# Design review: a minibinder against a DUF4145 domain-containing protein

The binder covered a mostly helical surface of its target, a DUF4145 domain-containing protein, along with part of an adjoining loop. This surface is rich in aspartate and glutamate, with leucine, methionine and other nonpolar side chains among them.

Target sequence: MQIWPARTIRELPSEVPEPIRDRFQEGSRCEGAAAYRGAAAMYRAAVEELCKERGATNYKLYDKIEELRGQLDGDLIFDLHETRMLGNDSVHDGLTYSPEEVANVAELIVEMTQTLYIEPAKKAAMREARKQRREAHKNGESPADS

Starting binder, 70 residues: NALARALRNGMIRYRLQLRQLKRRLEQAGVSEEDAEEESAEFTREFQGDFRQFLRENFGDEAAALVDILF

In silico complex, binder last:
């Protein structure tokens, strides 16, 4: 089925919600094929889906990102704004993006998903495992009296 | 508007690399004070490299913009 890949494809794990992951991974496929305008468009779409998934409801993407400020530290908010502005040039002028520009945005998205989805999912899994161990212990010690 | 794009790309790279540096320093157990010093040194080095890049590609007036951005 697959031609031997010439480059490493970027992937996001399943902890990242599907709408974000799907667009990011399509962007990564475009990047690997040197289709840099397409990659930039898909990475921008991934960021918009990220904002929506985090609960942002404003019409403008700028305002969506500002809604997330109480949820995210200032460095992540700044990075969201930088990725927001990337796609405007691509859509507006049809400009060709350099491989470096595209890779930088992809790396920013990876870092944001670590903070927002992957690390919290790890912590939640640890809490759930502890909780289930505690519930199993309670059931073994004190079965309901009939 | 190639200069504006280069400025934005440089700022993205700066913030990405600075965050990665701070994460590495935290994982290595570096004190907050020492981490701030390392971050400031990285920033000065990045500014110098970015200024040189802008000078080589866009001229001296473009390179001077680094002082305004940082």
């Amino acid at each position: 089925m697959q031609i031997w890949p010439a480059r490493t494809i970027r992937e996001l794990p399943s902890e990242v919600p599907e709408p974000i992951r799907d667009r990011f991974q399509e962007g990564s496929r475009c990047e690997g094929a040197a289709a840099y305008r397409g990659a930039a468009a898909m990475y921008r779409a991934a960021v918009e889906e990220l904002c929506k998934e985090r609960g942002a409801t404003n019409y403008k993407l700028y305002d969506k990102i500002e809604e997330l400020r109480g949820q995210l530290d200032g460095d992540l908010i700044f990075d969201l704004h930088e990725t927001r502005m990337l796609g405007n040039d691509s859509v507006h002028d049809g400009l060709t993006y350099s491989p470096e520009e595209v890779a930088n945005v992809a790396e920013l998205i990876v870092e944001m998903t670590q903070t927002l989805y992957i690390e919290p999912a790890k912590k939640a899994a640890m809490r759930e495992a502890r909780k289930q161990r505690r519930e199993a212990h309670k059931n073994g010690e004190s079965p309901a009296d009939s | 508007n190639a200069l504006a794009r280069a400025l934005r790309n440089g700022m993205i790279r700066y913030r990405l690399q600075l965050r990665q540096l701070k994460r590495r320093l935290e994982q290595a157990g570096v004190s907050e004070e020492d981490a701030e010093e390392e971050s400031a040194e990285f920033t000065r080095e990045f500014q110098g490299d970015f200024r040189q890049f802008l000078r080589e590609n866009f001229g001296d007036e473009a390179a001077a913009l680094v002082d305004i951005l940082f």

The starting design met the target through its first helix. Each step edited the template, meaning the best design up to that point, and was compared with it. All structures and changes in binding described here were predicted by computation, and none was measured.

## Step 1: R8N+R15V

Both edits removed arginines from binder helix 1. R8 had formed a salt bridge with target E82 and rested against M85, while R15 had bridged to target D75 and D79 and lain against F78. The pair was predicted to weaken binding and was dropped. No reliable pose emerged. Losing positive charge beside acidic residues was a plausible cause, though the two edits could not be separated.

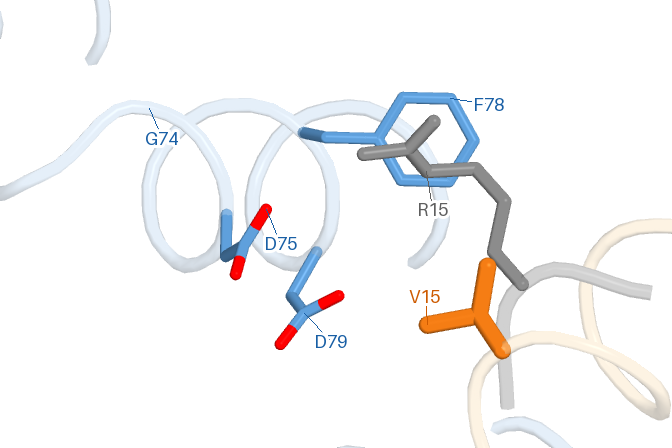
R15V is shown with the old side chain in gray, the new one in orange, and target G74, D75, F78 and D79 in blue. Here and below, any dashes link polar atoms that lie close in one sampled model; only those that persist from model to model count as bonds in the text.

## Step 2: L16F

Binder L16, further along helix 1, sat against target E107 and L108. Phenylalanine there was predicted to weaken binding, so leucine stayed. The complex was too uncertain to show new contacts, but the rigid ring may have needed more room than the site offered.

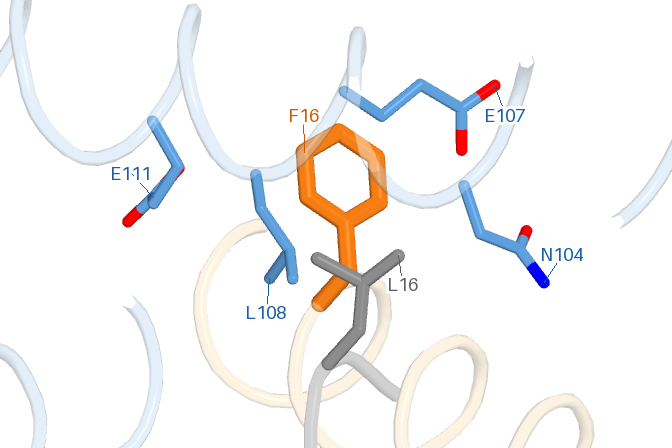
L16F is shown beside target N104, E107, L108 and E111.

## Step 3: R15L

This edit replaced binder R15 alone, the partner of target D75, F78 and D79. Predicted binding weakened, and the template kept its arginine. The variant had no dependable pose. Leucine could in principle cover an aromatic ring but cannot pair with aspartates, which suggested that the charge mattered here.

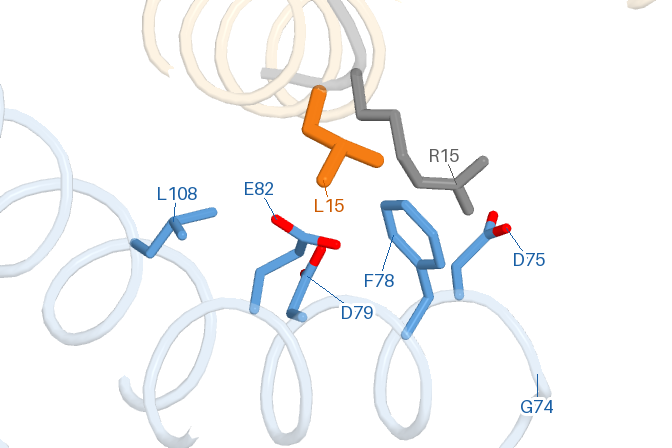
R15L appears among target G74, D75, F78, D79, E82 and L108.

## Step 4: N9Y

Binder N9, in helix 1, had made a hydrogen bond to target N104. With tyrosine, predicted binding was about the same, and the edit was not adopted. The ring lay against target E100 and N104, and binder R15 gained a hydrogen bond to the backbone of target D75. These gains may have roughly repaid the lost bond.

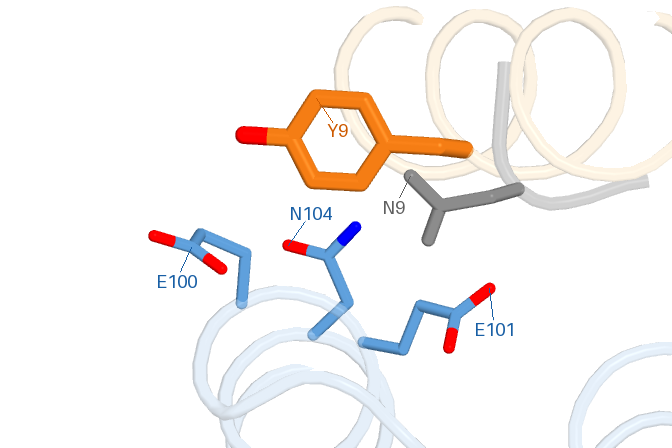
N9Y is drawn with target E100, E101 and N104.

## Step 5: L16M

Methionine replaced the binder leucine that touched target E107 and L108. The change was predicted to weaken binding and was set aside. Its contacts could not be established. Since methionine is also nonpolar, but longer and more flexible, shape seemed to matter at this position as well as hydrophobicity.

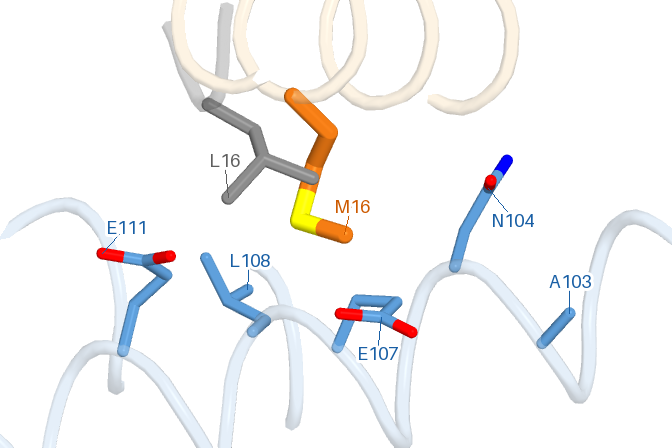
L16M is shown near target A103, N104, E107, L108 and E111.

## Step 6: R8L+R15Y

Leucine replaced binder R8, which had met target E82 and M85, and tyrosine replaced binder R15, which had met target D75, F78 and D79. Together they were predicted to weaken binding, leaving the template as it was. The binder could not be placed reliably. Loss of the R15 salt bridges would fit steps 1 and 3, while the effect of R8L itself remained unknown.

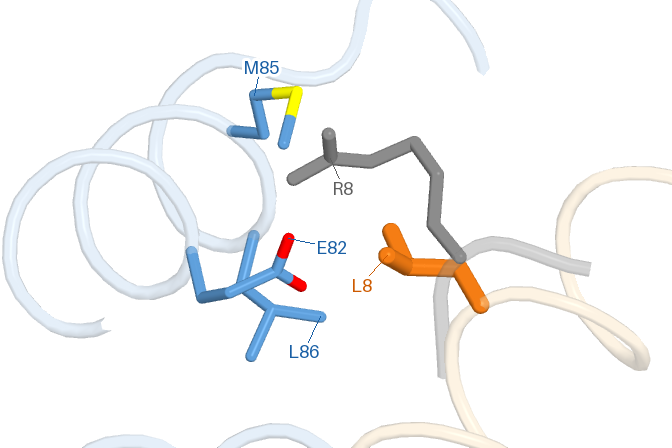
R8L is drawn beside target E82, M85 and L86.

## Step 7: I12V

Binder I12 lay against target E82 and L108, and valine shortened it by one carbon. Predicted binding hardly moved, so isoleucine was retained. V12 reached the same partners, and binder R5 gained packing and a hydrogen bond with target H92. The site apparently tolerated a slightly smaller branched side chain.

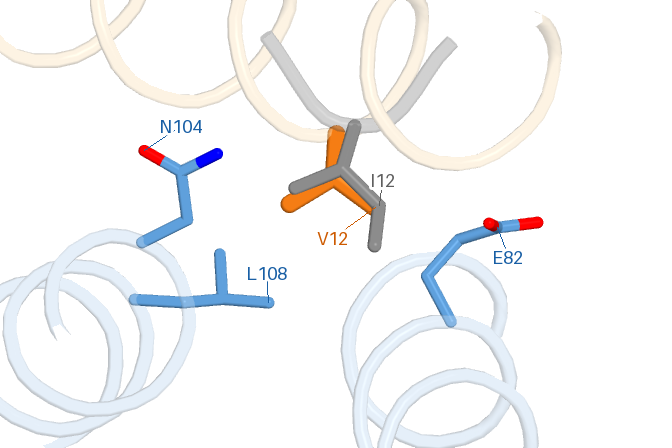
I12V appears with target E82, N104 and L108.

## Step 8: E26A+F50L

Neither binder E26, in helix 1, nor F50, in helix 2, had a persistent contact with the target. Editing both left predicted binding essentially level, and neither edit was kept. The new side chains also stayed clear of the target, which probably explained the result. Binder R15 picked up a hydrogen bond to the backbone of target D75, without evident benefit.

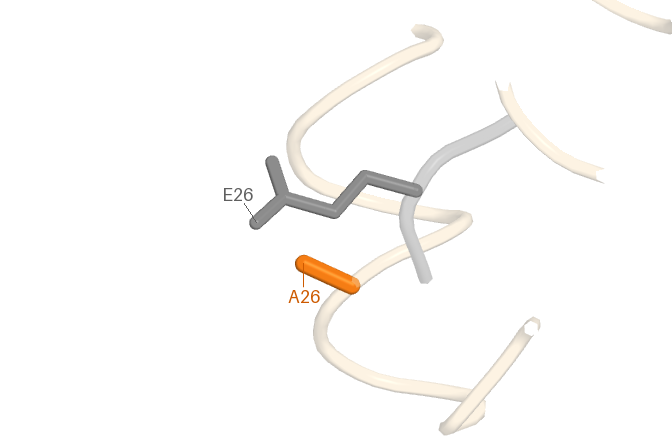
E26A is shown with no target residue close enough to draw.

## Step 9: R19Y

Binder R19, in helix 1, had formed a salt bridge with target D79. Tyrosine was predicted to strengthen binding, and this variant became the template. Y19 hydrogen-bonded to D79 and leaned on target E111, so it may have helped by keeping a polar link while adding a broad packing surface. Elsewhere, binder R8 gained a salt bridge with target E101, and binder M11 and R15 settled against target F78 and D75, respectively.

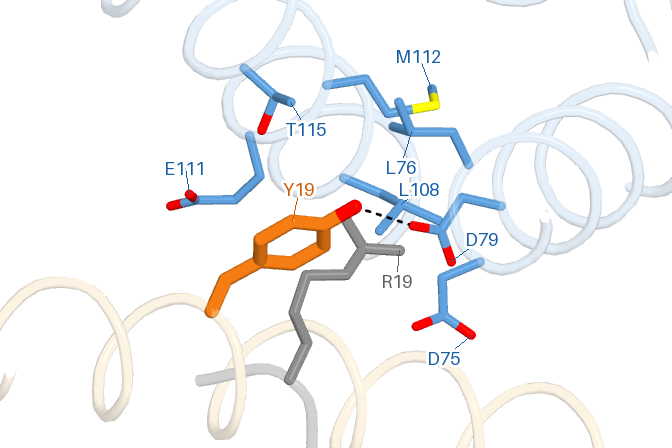
R19Y is shown among target D75, L76, D79, L108, E111, M112 and T115.

## Step 10: R13Y

In the new template, binder R13 lay against target N104, hydrogen-bonded to it and formed a salt bridge with E107. Tyrosine was predicted to weaken binding greatly and was rejected. No trustworthy pose resulted. The lost charge, a poorly fitting ring in place of a flexible chain, or both could have been responsible.

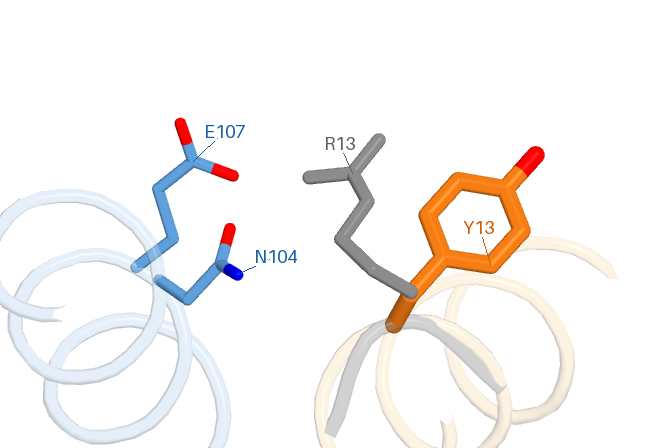
R13Y is laid onto the earlier design's pose, beside target N104 and E107.

## Step 11: L16Y+Y19H

Binder L16 had touched target E107 and L108, while binder Y19 had hydrogen-bonded to target D79 and rested on E111. Predicted binding weakened sharply, and both edits were discarded. The variant's contacts were unresolved. Crowding at position 16 would agree with step 2, but the shorter histidine might also have lost its reach to D79.

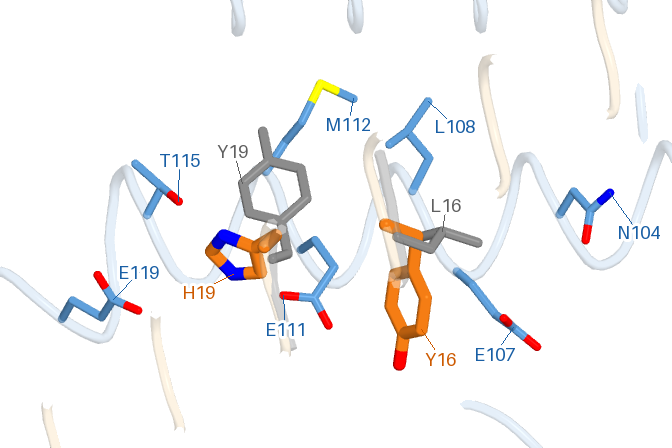
L16Y+Y19H is overlaid on the earlier design's pose, with target N104, E107, L108, E111, M112, T115 and E119.

## Step 12: L16I

Binder L16, still against target E107 and L108, was exchanged for its isomer. The edit was predicted to strengthen binding by a large margin and joined R19Y in the template. I16 kept both partners and also reached target N104, while binder Q20 gained a hydrogen bond to target E111. Branching closer to the backbone probably filled the site better without adding volume.

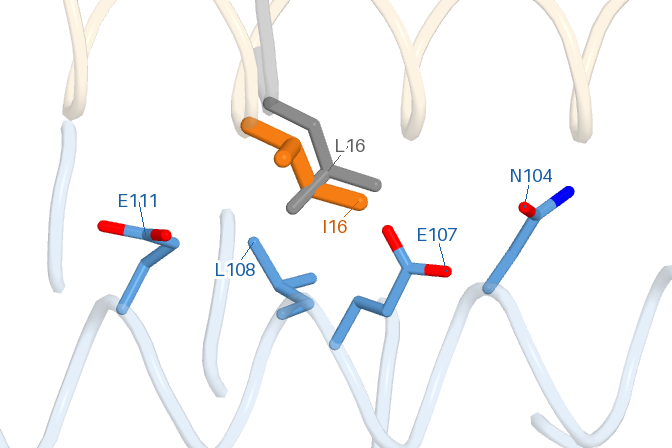
L16I is drawn with target N104, E107, L108 and E111.

## Step 13: I16W

Tryptophan replaced binder I16, which nestled against target N104, E107 and L108. The prediction was for much weaker binding, so isoleucine stayed. Although no pose was secure, the result fitted the earlier aromatic and methionine variants: this site seemed to have room only for a compact side chain.

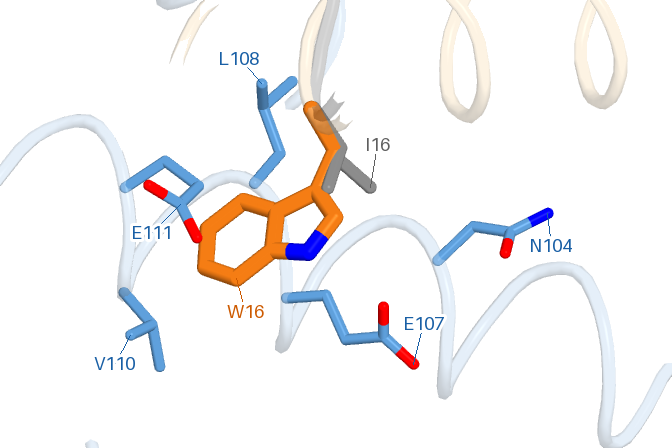
I16W is laid onto the earlier design's pose, near target N104, E107, L108, V110 and E111.

## Step 14: R23L

Binder R23, late in helix 1, formed a salt bridge with target E111 and touched Q114. Leucine was predicted to weaken binding severely and was not carried forward. The complex could not be modelled with confidence. The salt bridge may have anchored this end of the helix, a role that leucine could not fill.

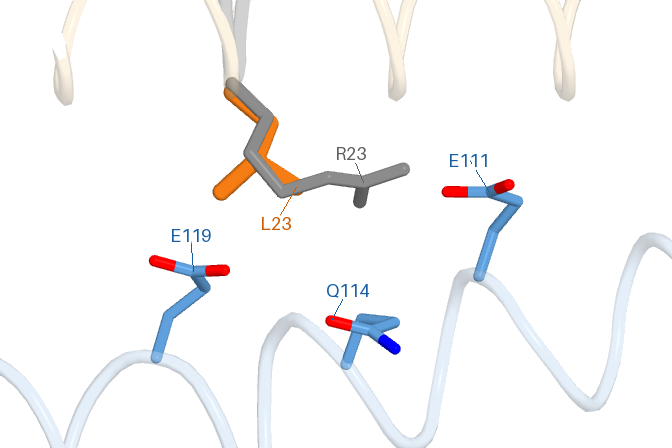
R23L is overlaid on the earlier design's pose, with target E111, Q114 and E119.

## Step 15: E26I

In this template, binder E26 formed a salt bridge with target K123. Isoleucine made no appreciable difference to predicted binding, and glutamate remained. I26 had no lasting target contact. The bridge was probably worth little, as is common for charge pairs at the edge of an interface.

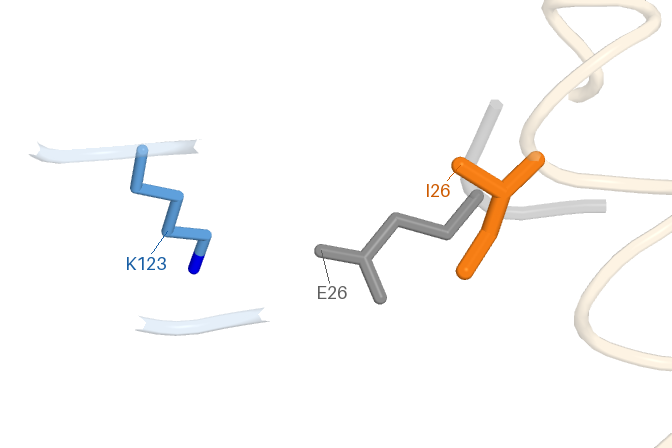
E26I is shown beside target K123.

## Step 16: R13Q+Q27A

Binder R13 had packed and hydrogen-bonded with target N104 and bridged to E107, whereas binder Q27 had only grazed target K122. The combination was predicted to weaken binding and was dropped. Q13 preserved the interactions with N104 but not the salt bridge, and A27 made no consistent contact. The missing charge was the likelier cause, in line with step 10, although Q27A could have contributed.

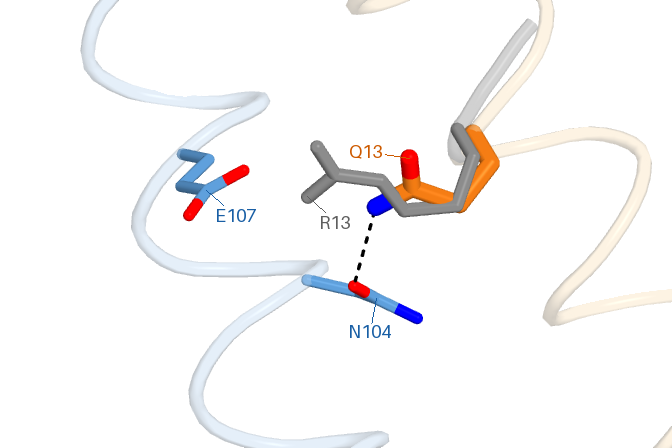
R13Q appears with target N104 and E107.

## Step 17: N1S+R8I

Binder N1, in the loop before helix 1, had hydrogen-bonded to target D93, and binder R8 by now lay against target D89 in a salt bridge. The two edits were predicted to strengthen binding, and both entered the template.

The backbone of S1 hydrogen-bonded to target D93 and to the backbone of V91, while I8 fitted against target M85, L86 and V91. Binder N9 and I12 also reached target L86, and N9 gained a hydrogen bond to target E101. Binder R15 lost its bridge to target D75, and binder Q20 its bond to target E111. Covering the nonpolar patch and securing the binder's N-terminus plausibly outweighed the losses, but neither edit was tested alone.

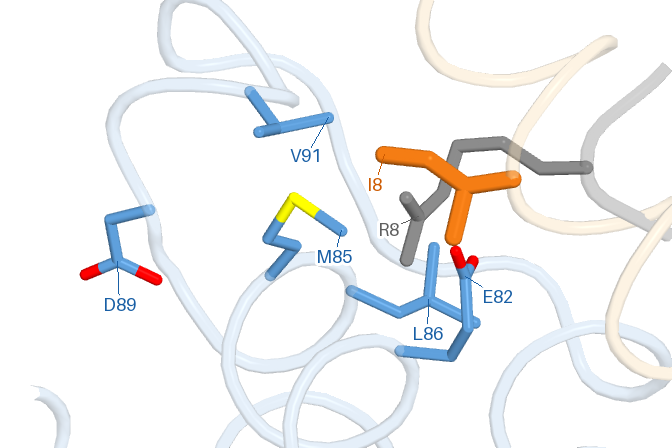
R8I is shown among target E82, M85, L86, D89 and V91.

## Step 18: E37A

Binder E37, in helix 2, had no regular contact with the target. Alanine left predicted binding about where it was, and the template stood. A37 likewise stayed out of the interface, the probable reason it mattered little. Binder E26 no longer sat close to the like charge of target E119, but no clear benefit followed.

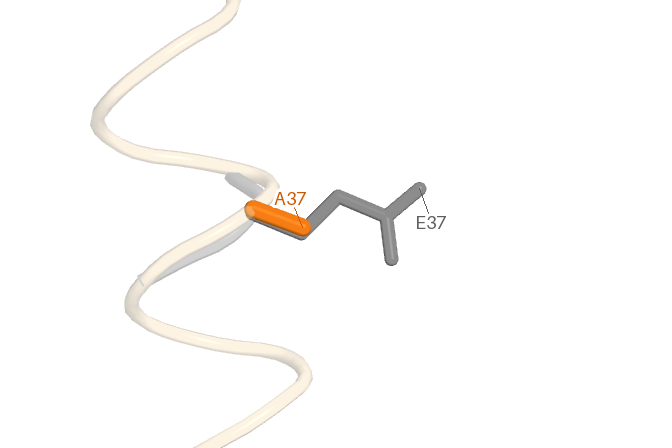
E37A is shown with no target residue near enough to include.

## The final design

The best design was the one from step 17, carrying N1S+R8I+L16I+R19Y. It was predicted to bind far more strongly than the start, and its interface was modelled with confidence.

Final sequence: SALARALINGMIRYRIQLYQLKRRLEQAGVSEEDAEEESAEFTREFQGDFRQFLRENFGDEAAALVDILF

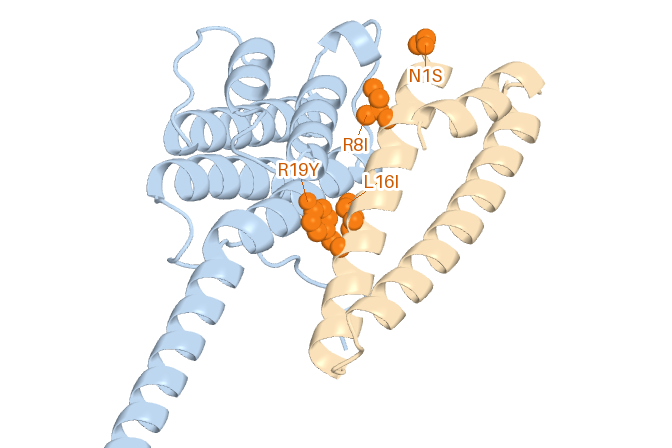
The whole final complex is shown with the target in pale blue, the binder in pale orange, and side chains that differ from the start as orange spheres.

## What this target wants from a binder

The predictions favored a helix that laid compact nonpolar side chains along target M85, L86, V91 and L108. Binder position 16 was particularly sensitive to shape: isoleucine did much better than leucine, while methionine and aromatic rings did worse. Position 12 accepted isoleucine or valine. Isoleucine at position 8 was favored together with serine at position 1.

Around these residues, the predictions favored partners for the target's acidic side chains. Binder R15 paired with target D79 and binder R23 with target E111. Arginine was also preferred at position 13, although in the final model it only rested against target N104. At position 19, tyrosine did better than arginine, combining a hydrogen bond to target D79 with packing on L108 and E111.

The changes to avoid, by these predictions, were added length or bulk at position 16 and loss of the arginines at 13, 15 and 23. Tyrosine at position 9 and the edits tried at 26, 37 and 50 offered little either way.